# Design review: a minibinder against histones H3 and H4

## The starting design and how it sits

The target is histones H3 and H4, and the sequence used may cover only one domain. Every structure and outcome described here is a prediction from a structural model, unverified by measurement.

Target sequence: MSVELPFAPVDTIIRRNAGNLRVSSEATEALTRRIQEQGAERAVGAAERATGDGRKTLMPEDFGVETVPDPDALELPIAPVDRIARLDIKDYRVSMDARIALASLLEAEADTVAAAAAMLARHAGRRTVKGEDIELYDELGPYFE

Starting minibinder, 72 residues: MTKNEKFLAKLDEIAEKHRSDPNALGFVDVIRNAVRSGLPMELLTKVREYVAKSGLPQEFKLDVSDLIIAFQ

The predicted pose of the binder on its target:
Amino acid sequence: MSVELPFAPVDTIIRRNAGNLRVSSEATEALTRRIQEQGAERAVGAAERATGDGRKTLMPEDFGVETVPDPDALELPIAPVDRIARLDIKDYRVSMDARIALASLLEAEADTVAAAAAMLARHAGRRTVKGEDIELYDELGPYFE
Amino acid sequence: MTKNEKFLAKLDEIAEKHRSDPNALGFVDVIRNAVRSGLPMELLTKVREYVAKSGLPQEFKLDVSDLIIAFQ
């Protein structure tokens, strides 16, 4: 999968959840890959919903979002998120509000994963969030709750 | 006892042995919660691999590895 997101906003999201832990480049890369996979998958699902309604434009409700947040509150940039949404769909338009909606969902997921990864790093007796913390969340995530 | 109940009982024995190590106890809680939430025993291999790379004491790593291998 090509890397569409810049690493810097993802690194910022991890650091805001990590307290005084350091953040490895491998953790940022792992979370970026997860966000892109989730974004592409969500966009395929959204496209199926739009088609079911006879539409070719994705709207926030196709992502299950009723209230679109202020894009200025988001760390994730909207243009890369739009490129992610288009990776696995064809002949759809993505409304600006749908791009913002997807960005907000991905940022919330990134915050959740980053917080769990920081907890795992602390339990591992480390002061650095590593890629393996992100990856363990991928394996255990359905069972964390 | 079910397989999960047997696993959890042995996990509690590990927690008692390592009760003075809050990091070890934190990982026991992670494993306990995952198993109680329905984590398949097959996925415990990933936990074993993660613990092996950790900074936790070697005796704890061996205790966890032995337990997980026994339930494969």

The binder lays its second and third helices, with their adjoining loops, against target residues Met119 to Glu145. On binder helix 2, Asn23 and Phe27 rest against target His123, while Val30 meets target Met119 and Leu120. Binder Ser37, Leu39 and Pro40 gather around target Tyr143.

On helix 3, binder Lys46 and Val47 touch target Glu139 and Leu140, respectively. Binder Tyr50 lies among target Ala124, Glu132, Asp133 and Leu136, hydrogen bonding to Arg126, Asp133 and the Leu120 backbone. The following binder loop, Ser54 to Leu56, covers target Ala124.

Each variant is built on, and compared with, the reference, meaning the best design so far. All mutations are in the binder.

## Helix 2 and the loop after it

The thing to know about p.Phe27Gln is that it is predicted to weaken the interaction. The helix 2 phenylalanine lies against target His123, whereas glutamine only grazes His123 and Ala124. Binder Asn23 and Val47 also lose contacts, despite gains at Val30 and Leu43 and a salt bridge from Lys46 to target Glu139. A polar amide probably covers this patch less well, and Phe27 stays.

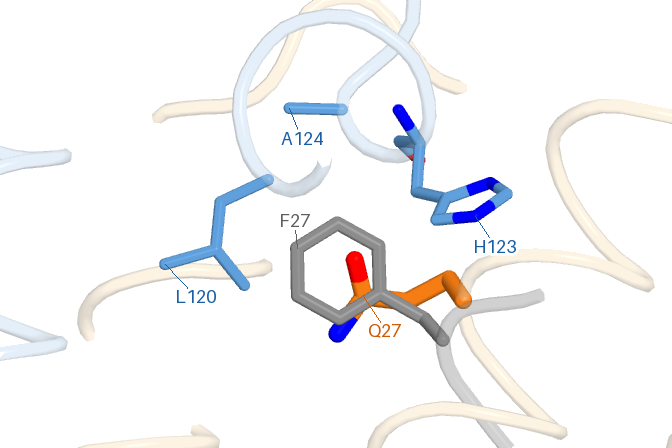
Close-up of p.Phe27Gln, with the old side chain gray, the new one orange, and target Leu120, His123 and Ala124 blue. These views use one predicted model apiece and draw its polar contacts as dashes; the text goes by what most predictions agree on, which may be fewer bonds.

For p.Leu39Arg, the computed call on binding is strongly unfavorable. The loop leucine nestles against target Leu140 and Tyr143, and with arginine the binder cannot be placed reliably. A charge in this hydrophobic spot is a plausible cause. The reference is unchanged.

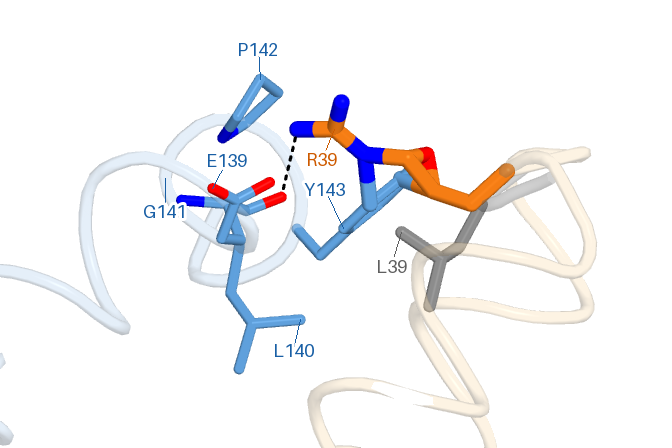
Close-up of p.Leu39Arg with target Glu139 through Tyr143.

The p.Phe27Met variant is expected to leave the binder better able to bind. Methionine keeps the contact with target His123 and adds Ala124. Taken with the glutamine result, this suggests that the site suits a side chain that is both flexible and nonpolar. This variant becomes the reference.

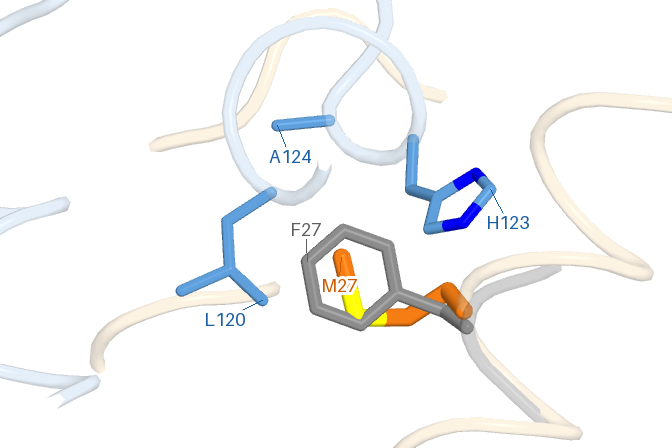
Close-up of p.Phe27Met with target Leu120, His123 and Ala124.

In the model, p.Gly38Arg leaves the interaction much as it is. Glycine and arginine alike only brush target Tyr143 from this loop position, so the long side chain finds no new partner. It is not kept.

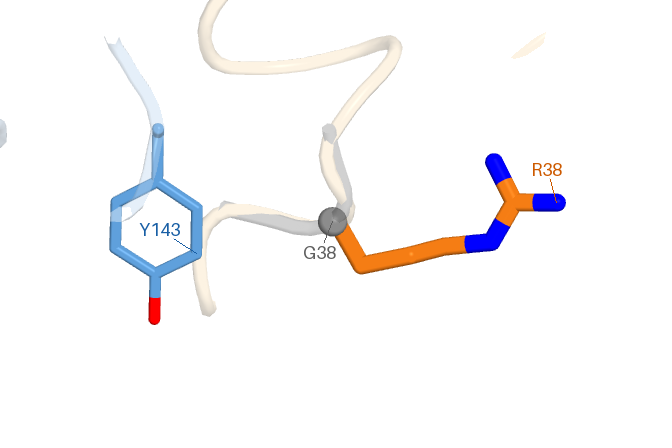
Close-up of p.Gly38Arg with target Tyr143.

## Around target Glu132 and His123 to Arg126

The predicted call on p.Lys53Ser is neutral. The helix 3 lysine hardly reaches target Glu132, while serine forms a hydrogen bond to it. That bond may do little more than replace one to water, and the reference keeps Lys53.

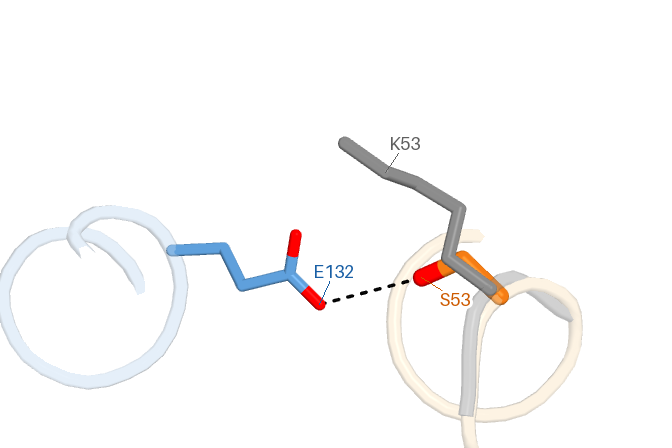
Close-up of p.Lys53Ser with target Glu132.

The p.Gly26Asn variant is modelled as far less able to bind. Glycine on helix 2 makes only glancing contact with target His123, and the asparagine variant has no dependable placement. There may be too little room for a side chain where the helix passes the target. Gly26 stays.

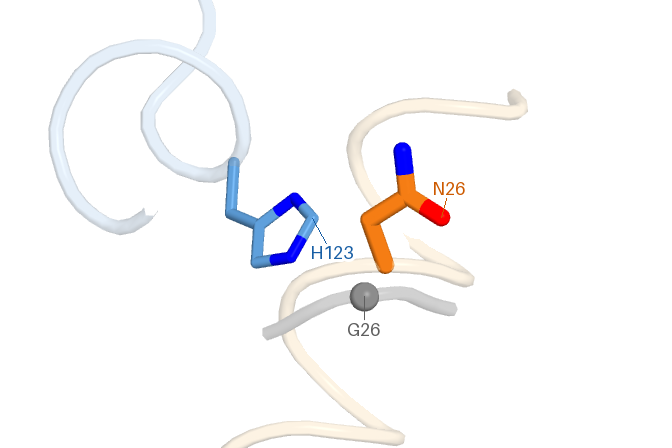
Close-up of p.Gly26Asn with target His123.

The thing to know about p.Gly55Asn is that it strengthens the predicted interaction. This loop position keeps its backbone-to-backbone hydrogen bond with target Ala124, and the new side chain settles against target Gly125 and Arg126. It appears to extend the interface without disturbing the loop, and it is carried forward alongside Met27.

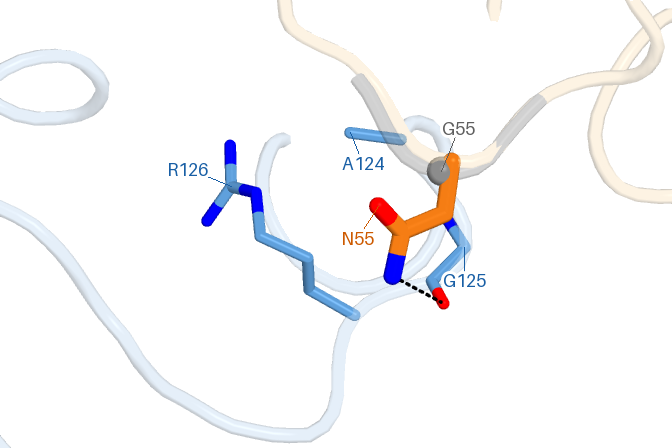
Close-up of p.Gly55Asn with target Ala124, Gly125 and Arg126.

## The binder's outer surface and the target's C-terminal tail

Evaluated for its effect on binding, p.Thr45Asp is computed to be neutral. Neither residue holds a contact with the target from this helix 3 position, so the added charge presumably has little to act on. It is not adopted.

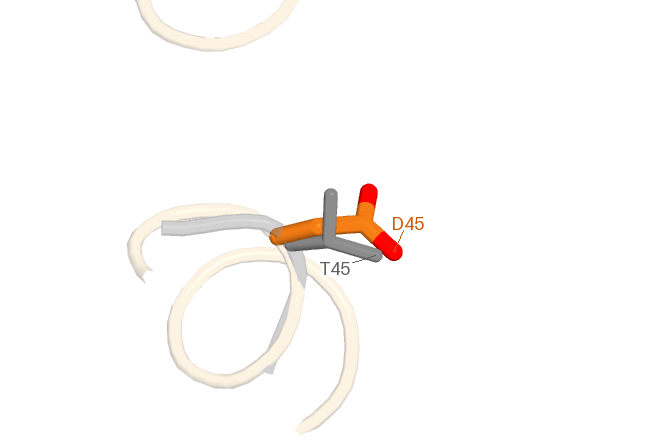
Close-up of p.Thr45Asp, with no target residue near enough to draw.

The p.Lys3Ala/p.Ser37Arg variant is expected to bind about as well as the reference. Position 3, on helix 1, has no lasting target contact either way. On helix 2, Ser37 touches target Tyr143 and hydrogen bonds to its backbone. Arginine bonds instead to the backbones of target Pro142 and Glu145, lying along Tyr143 and Glu145. Binder Ala34 and Leu43 also gain contacts with target Phe144 and Leu140, respectively. The added contacts bring no evident benefit, and the pair is set aside.

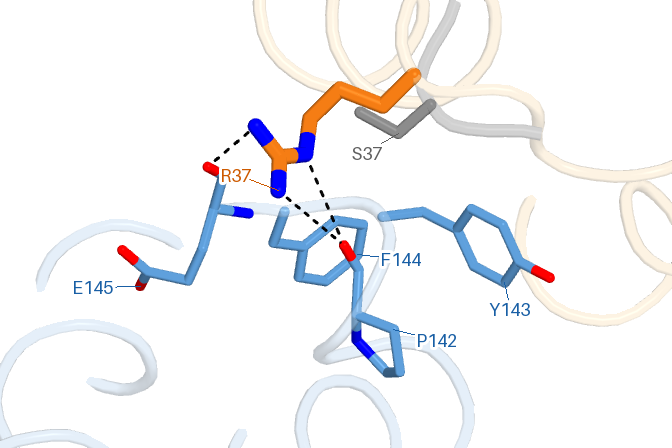
Close-up of p.Ser37Arg with target Pro142 through Glu145.

The mutation p.Lys10Arg leaves the modelled interaction essentially alone. It exchanges one positive side chain for another on helix 1, and neither engages the target. The reference stands.

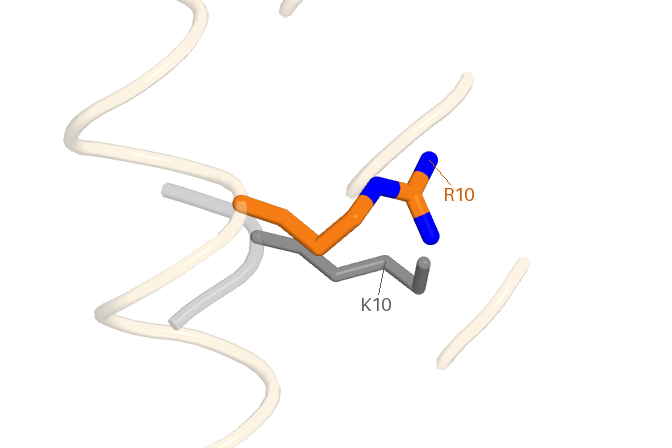
Close-up of p.Lys10Arg, with no target residue within drawing range.

For p.Lys10Arg/p.Ser37Arg, the predicted call is neutral. Position 10 remains out of contact, while Arg37 rests on target Tyr143 and Glu145 and moves serine's hydrogen bond to the Glu145 backbone. The extra contacts from binder Ala34 and Leu43 reappear, and Lys46 forms a salt bridge with target Glu139. This pair is also set aside.

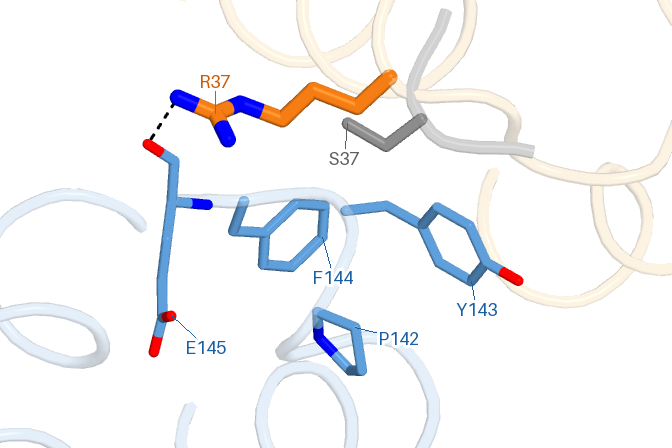
Close-up of p.Ser37Arg with target Pro142, Tyr143, Phe144 and Glu145.

The p.Asn4Asp/p.Ser37Arg variant is predicted to be better able to bind. Position 4, on helix 1, has no persistent target contact before or after. Arg37 stays against target Tyr143 and hydrogen bonds to the Pro142 backbone, while binder Val30 loses target Met119. These contacts do not explain the gain. Arg37 brings no benefit in its other pairings and Asp4 is not tested alone, so the credit belongs to the pair. Both enter the reference.

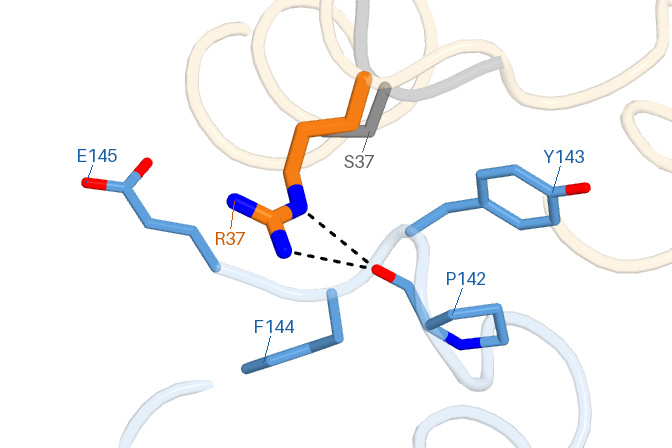
Close-up of p.Ser37Arg beside target residues Pro142 to Glu145.

## Helix 3 and the loop after it

The thing to know about p.Tyr50Ala/p.Asn55Lys is that it greatly weakens the predicted interaction. Alanine removes the ring and hydroxyl that link position 50 to target Leu120, Arg126, Asp133 and their neighbors. Lysine replaces an asparagine that lies against target Gly125, bringing a positive charge near Arg126. No trustworthy bound arrangement emerges. Losing the tyrosine network is a plausible cause, but the mutations cannot be separated, and neither is kept.

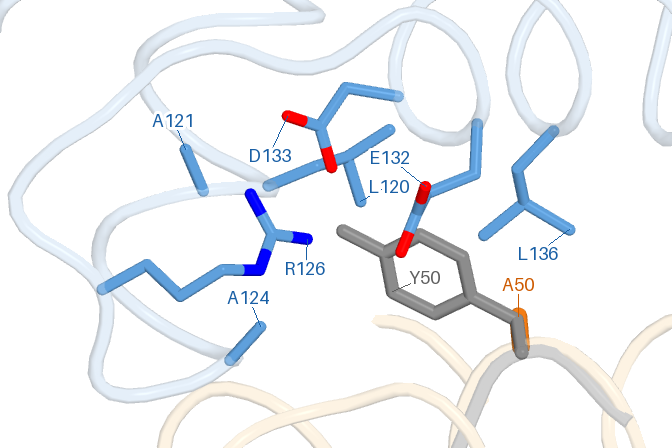
Close-up of p.Tyr50Ala, laid onto the earlier design's pose, with target residues including Leu120, Arg126, Asp133 and Leu136.

The computed call on p.Leu43Tyr is unfavorable. The helix 3 leucine only skims target Glu139 and Tyr143, whereas tyrosine presses against Leu140 and Tyr143, and binder Val30 regains target Met119. The contacts do not account for the loss, though the larger ring may crowd its neighbors. Leu43 stays.

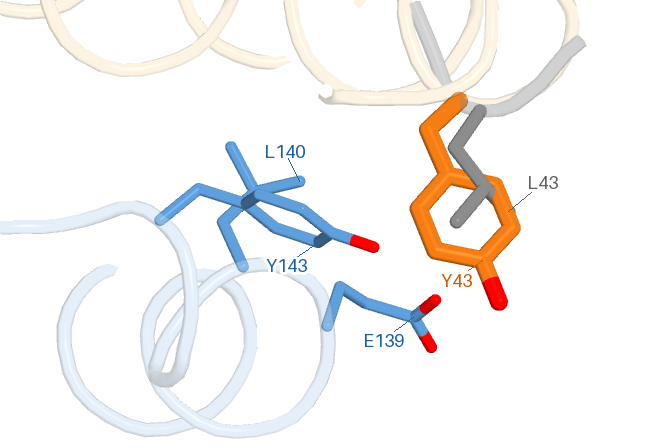
Close-up of p.Leu43Tyr with target Glu139, Leu140 and Tyr143.

## The patches at target His123, Glu132 and Tyr143

The p.Met27Phe variant is expected to be less able to bind. The restored ring keeps target His123 but trades Ala124 for Leu136, and binder Arg37 loses its hydrogen bond to target Pro142. This agrees with the earlier preference for a flexible nonpolar side chain, and Met27 stays.

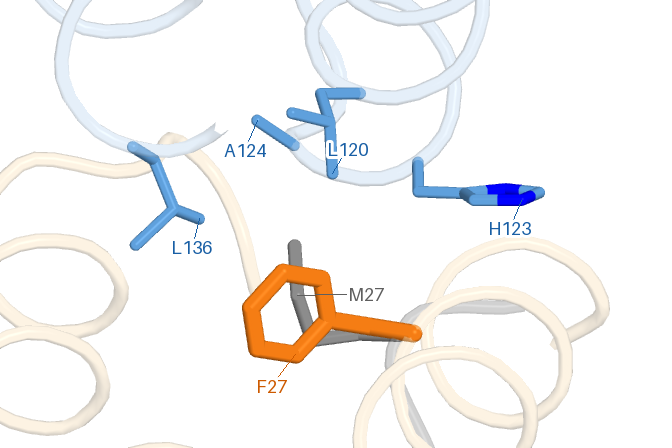
Close-up of p.Met27Phe with target Leu120, His123, Ala124 and Leu136.

In the model, p.Asn23Asp/p.Lys53Asn weakens the interaction. Asn23 rests on target His123, while aspartate only grazes Arg122, His123 and Gly125. Position 53 remains at the fringe of target Glu132. Binder Arg37 loses its bond to target Pro142 and Leu39 loses target Leu140, although binder Val30 and Leu43 gain contacts. The looser hold on His123 may matter, but neither mutation is isolated, and both are dropped.

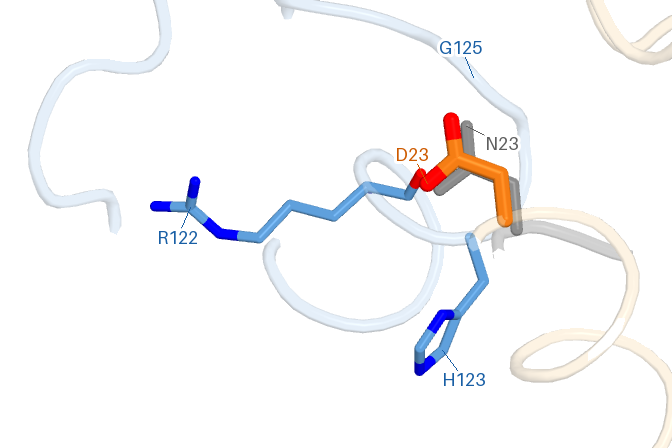
Close-up of p.Asn23Asp with target Arg122, His123 and Gly125.

Evaluated together, p.Pro40Ala/p.Lys53Arg are predicted to be neutral. Alanine gives up the loop proline's contact with target Tyr143, while arginine turns a marginal contact with target Glu132 into a salt bridge. Binder Arg37 again loses its bond to target Pro142. The gains and losses may cancel or may all be small, and the reference is unchanged.

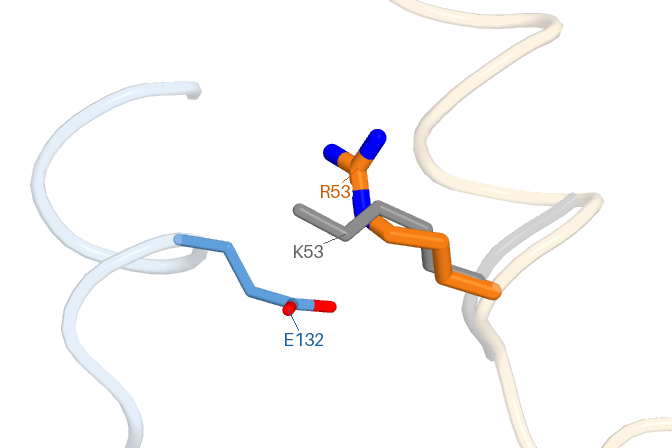
Close-up of p.Lys53Arg with target Glu132.

The p.Leu39Tyr variant is expected to be about as able to bind as the reference. Tyrosine preserves leucine's contacts with target Leu140 and Tyr143, and also touches and hydrogen bonds to Glu139. Set beside the arginine result, this suggests that the position accepts extra bulk if it is uncharged and largely hydrophobic. Leu39 is retained.

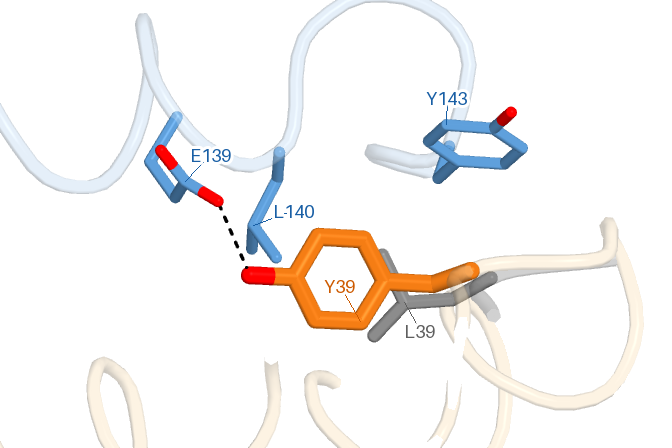
Close-up of p.Leu39Tyr with target Glu139, Leu140 and Tyr143.

## The interface as a whole

The best design is p.Asn4Asp/p.Phe27Met/p.Ser37Arg/p.Gly55Asn. It is predicted to bind far better than the starting design, and its interface is modelled with confidence.

Final sequence: MTKDEKFLAKLDEIAEKHRSDPNALGMVDVIRNAVRRGLPMELLTKVREYVAKSNLPQEFKLDVSDLIIAFQ

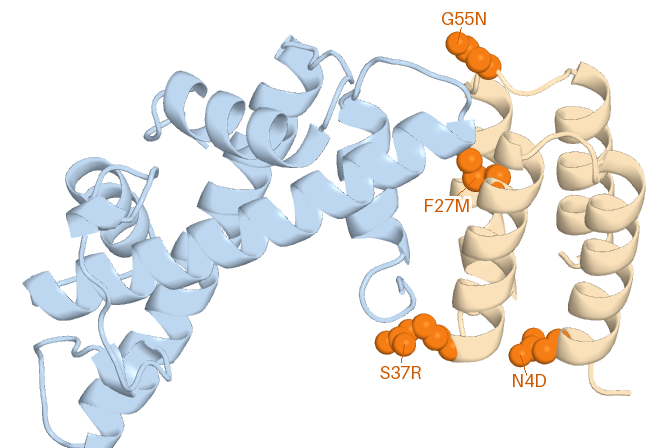
The whole final complex, with the target pale blue, the binder pale orange and the side chains that differ from the start as orange spheres.

Around target His123 and Ala124, the predictions favor flexible, nonpolar methionine at binder position 27, glycine at 26 and asparagine at 55, with Asn23 and Val30 alongside. They also favor retaining binder Tyr50, whose ring and hydroxyl tie this region to target Asp133 and Leu136, although its contribution is not isolated.

At target Leu140 and Tyr143, they favor a largely hydrophobic residue at binder position 39, either leucine or tyrosine, and leucine over tyrosine at 43. Binder Arg37 reaches the backbone of the target's tail but shows a benefit only together with Asp4. In the final design, binder Asn33 also hydrogen bonds to target Glu145, and Ala34 touches target Tyr143.

The changes to avoid, on these predictions, are arginine at 39, asparagine at 26, glutamine or phenylalanine at 27, and the pairs p.Tyr50Ala/p.Asn55Lys and p.Asn23Asp/p.Lys53Asn. New polar contacts with target Glu132 or Glu139 bring no clear predicted gain, so an added contact alone is weak grounds for keeping a mutation.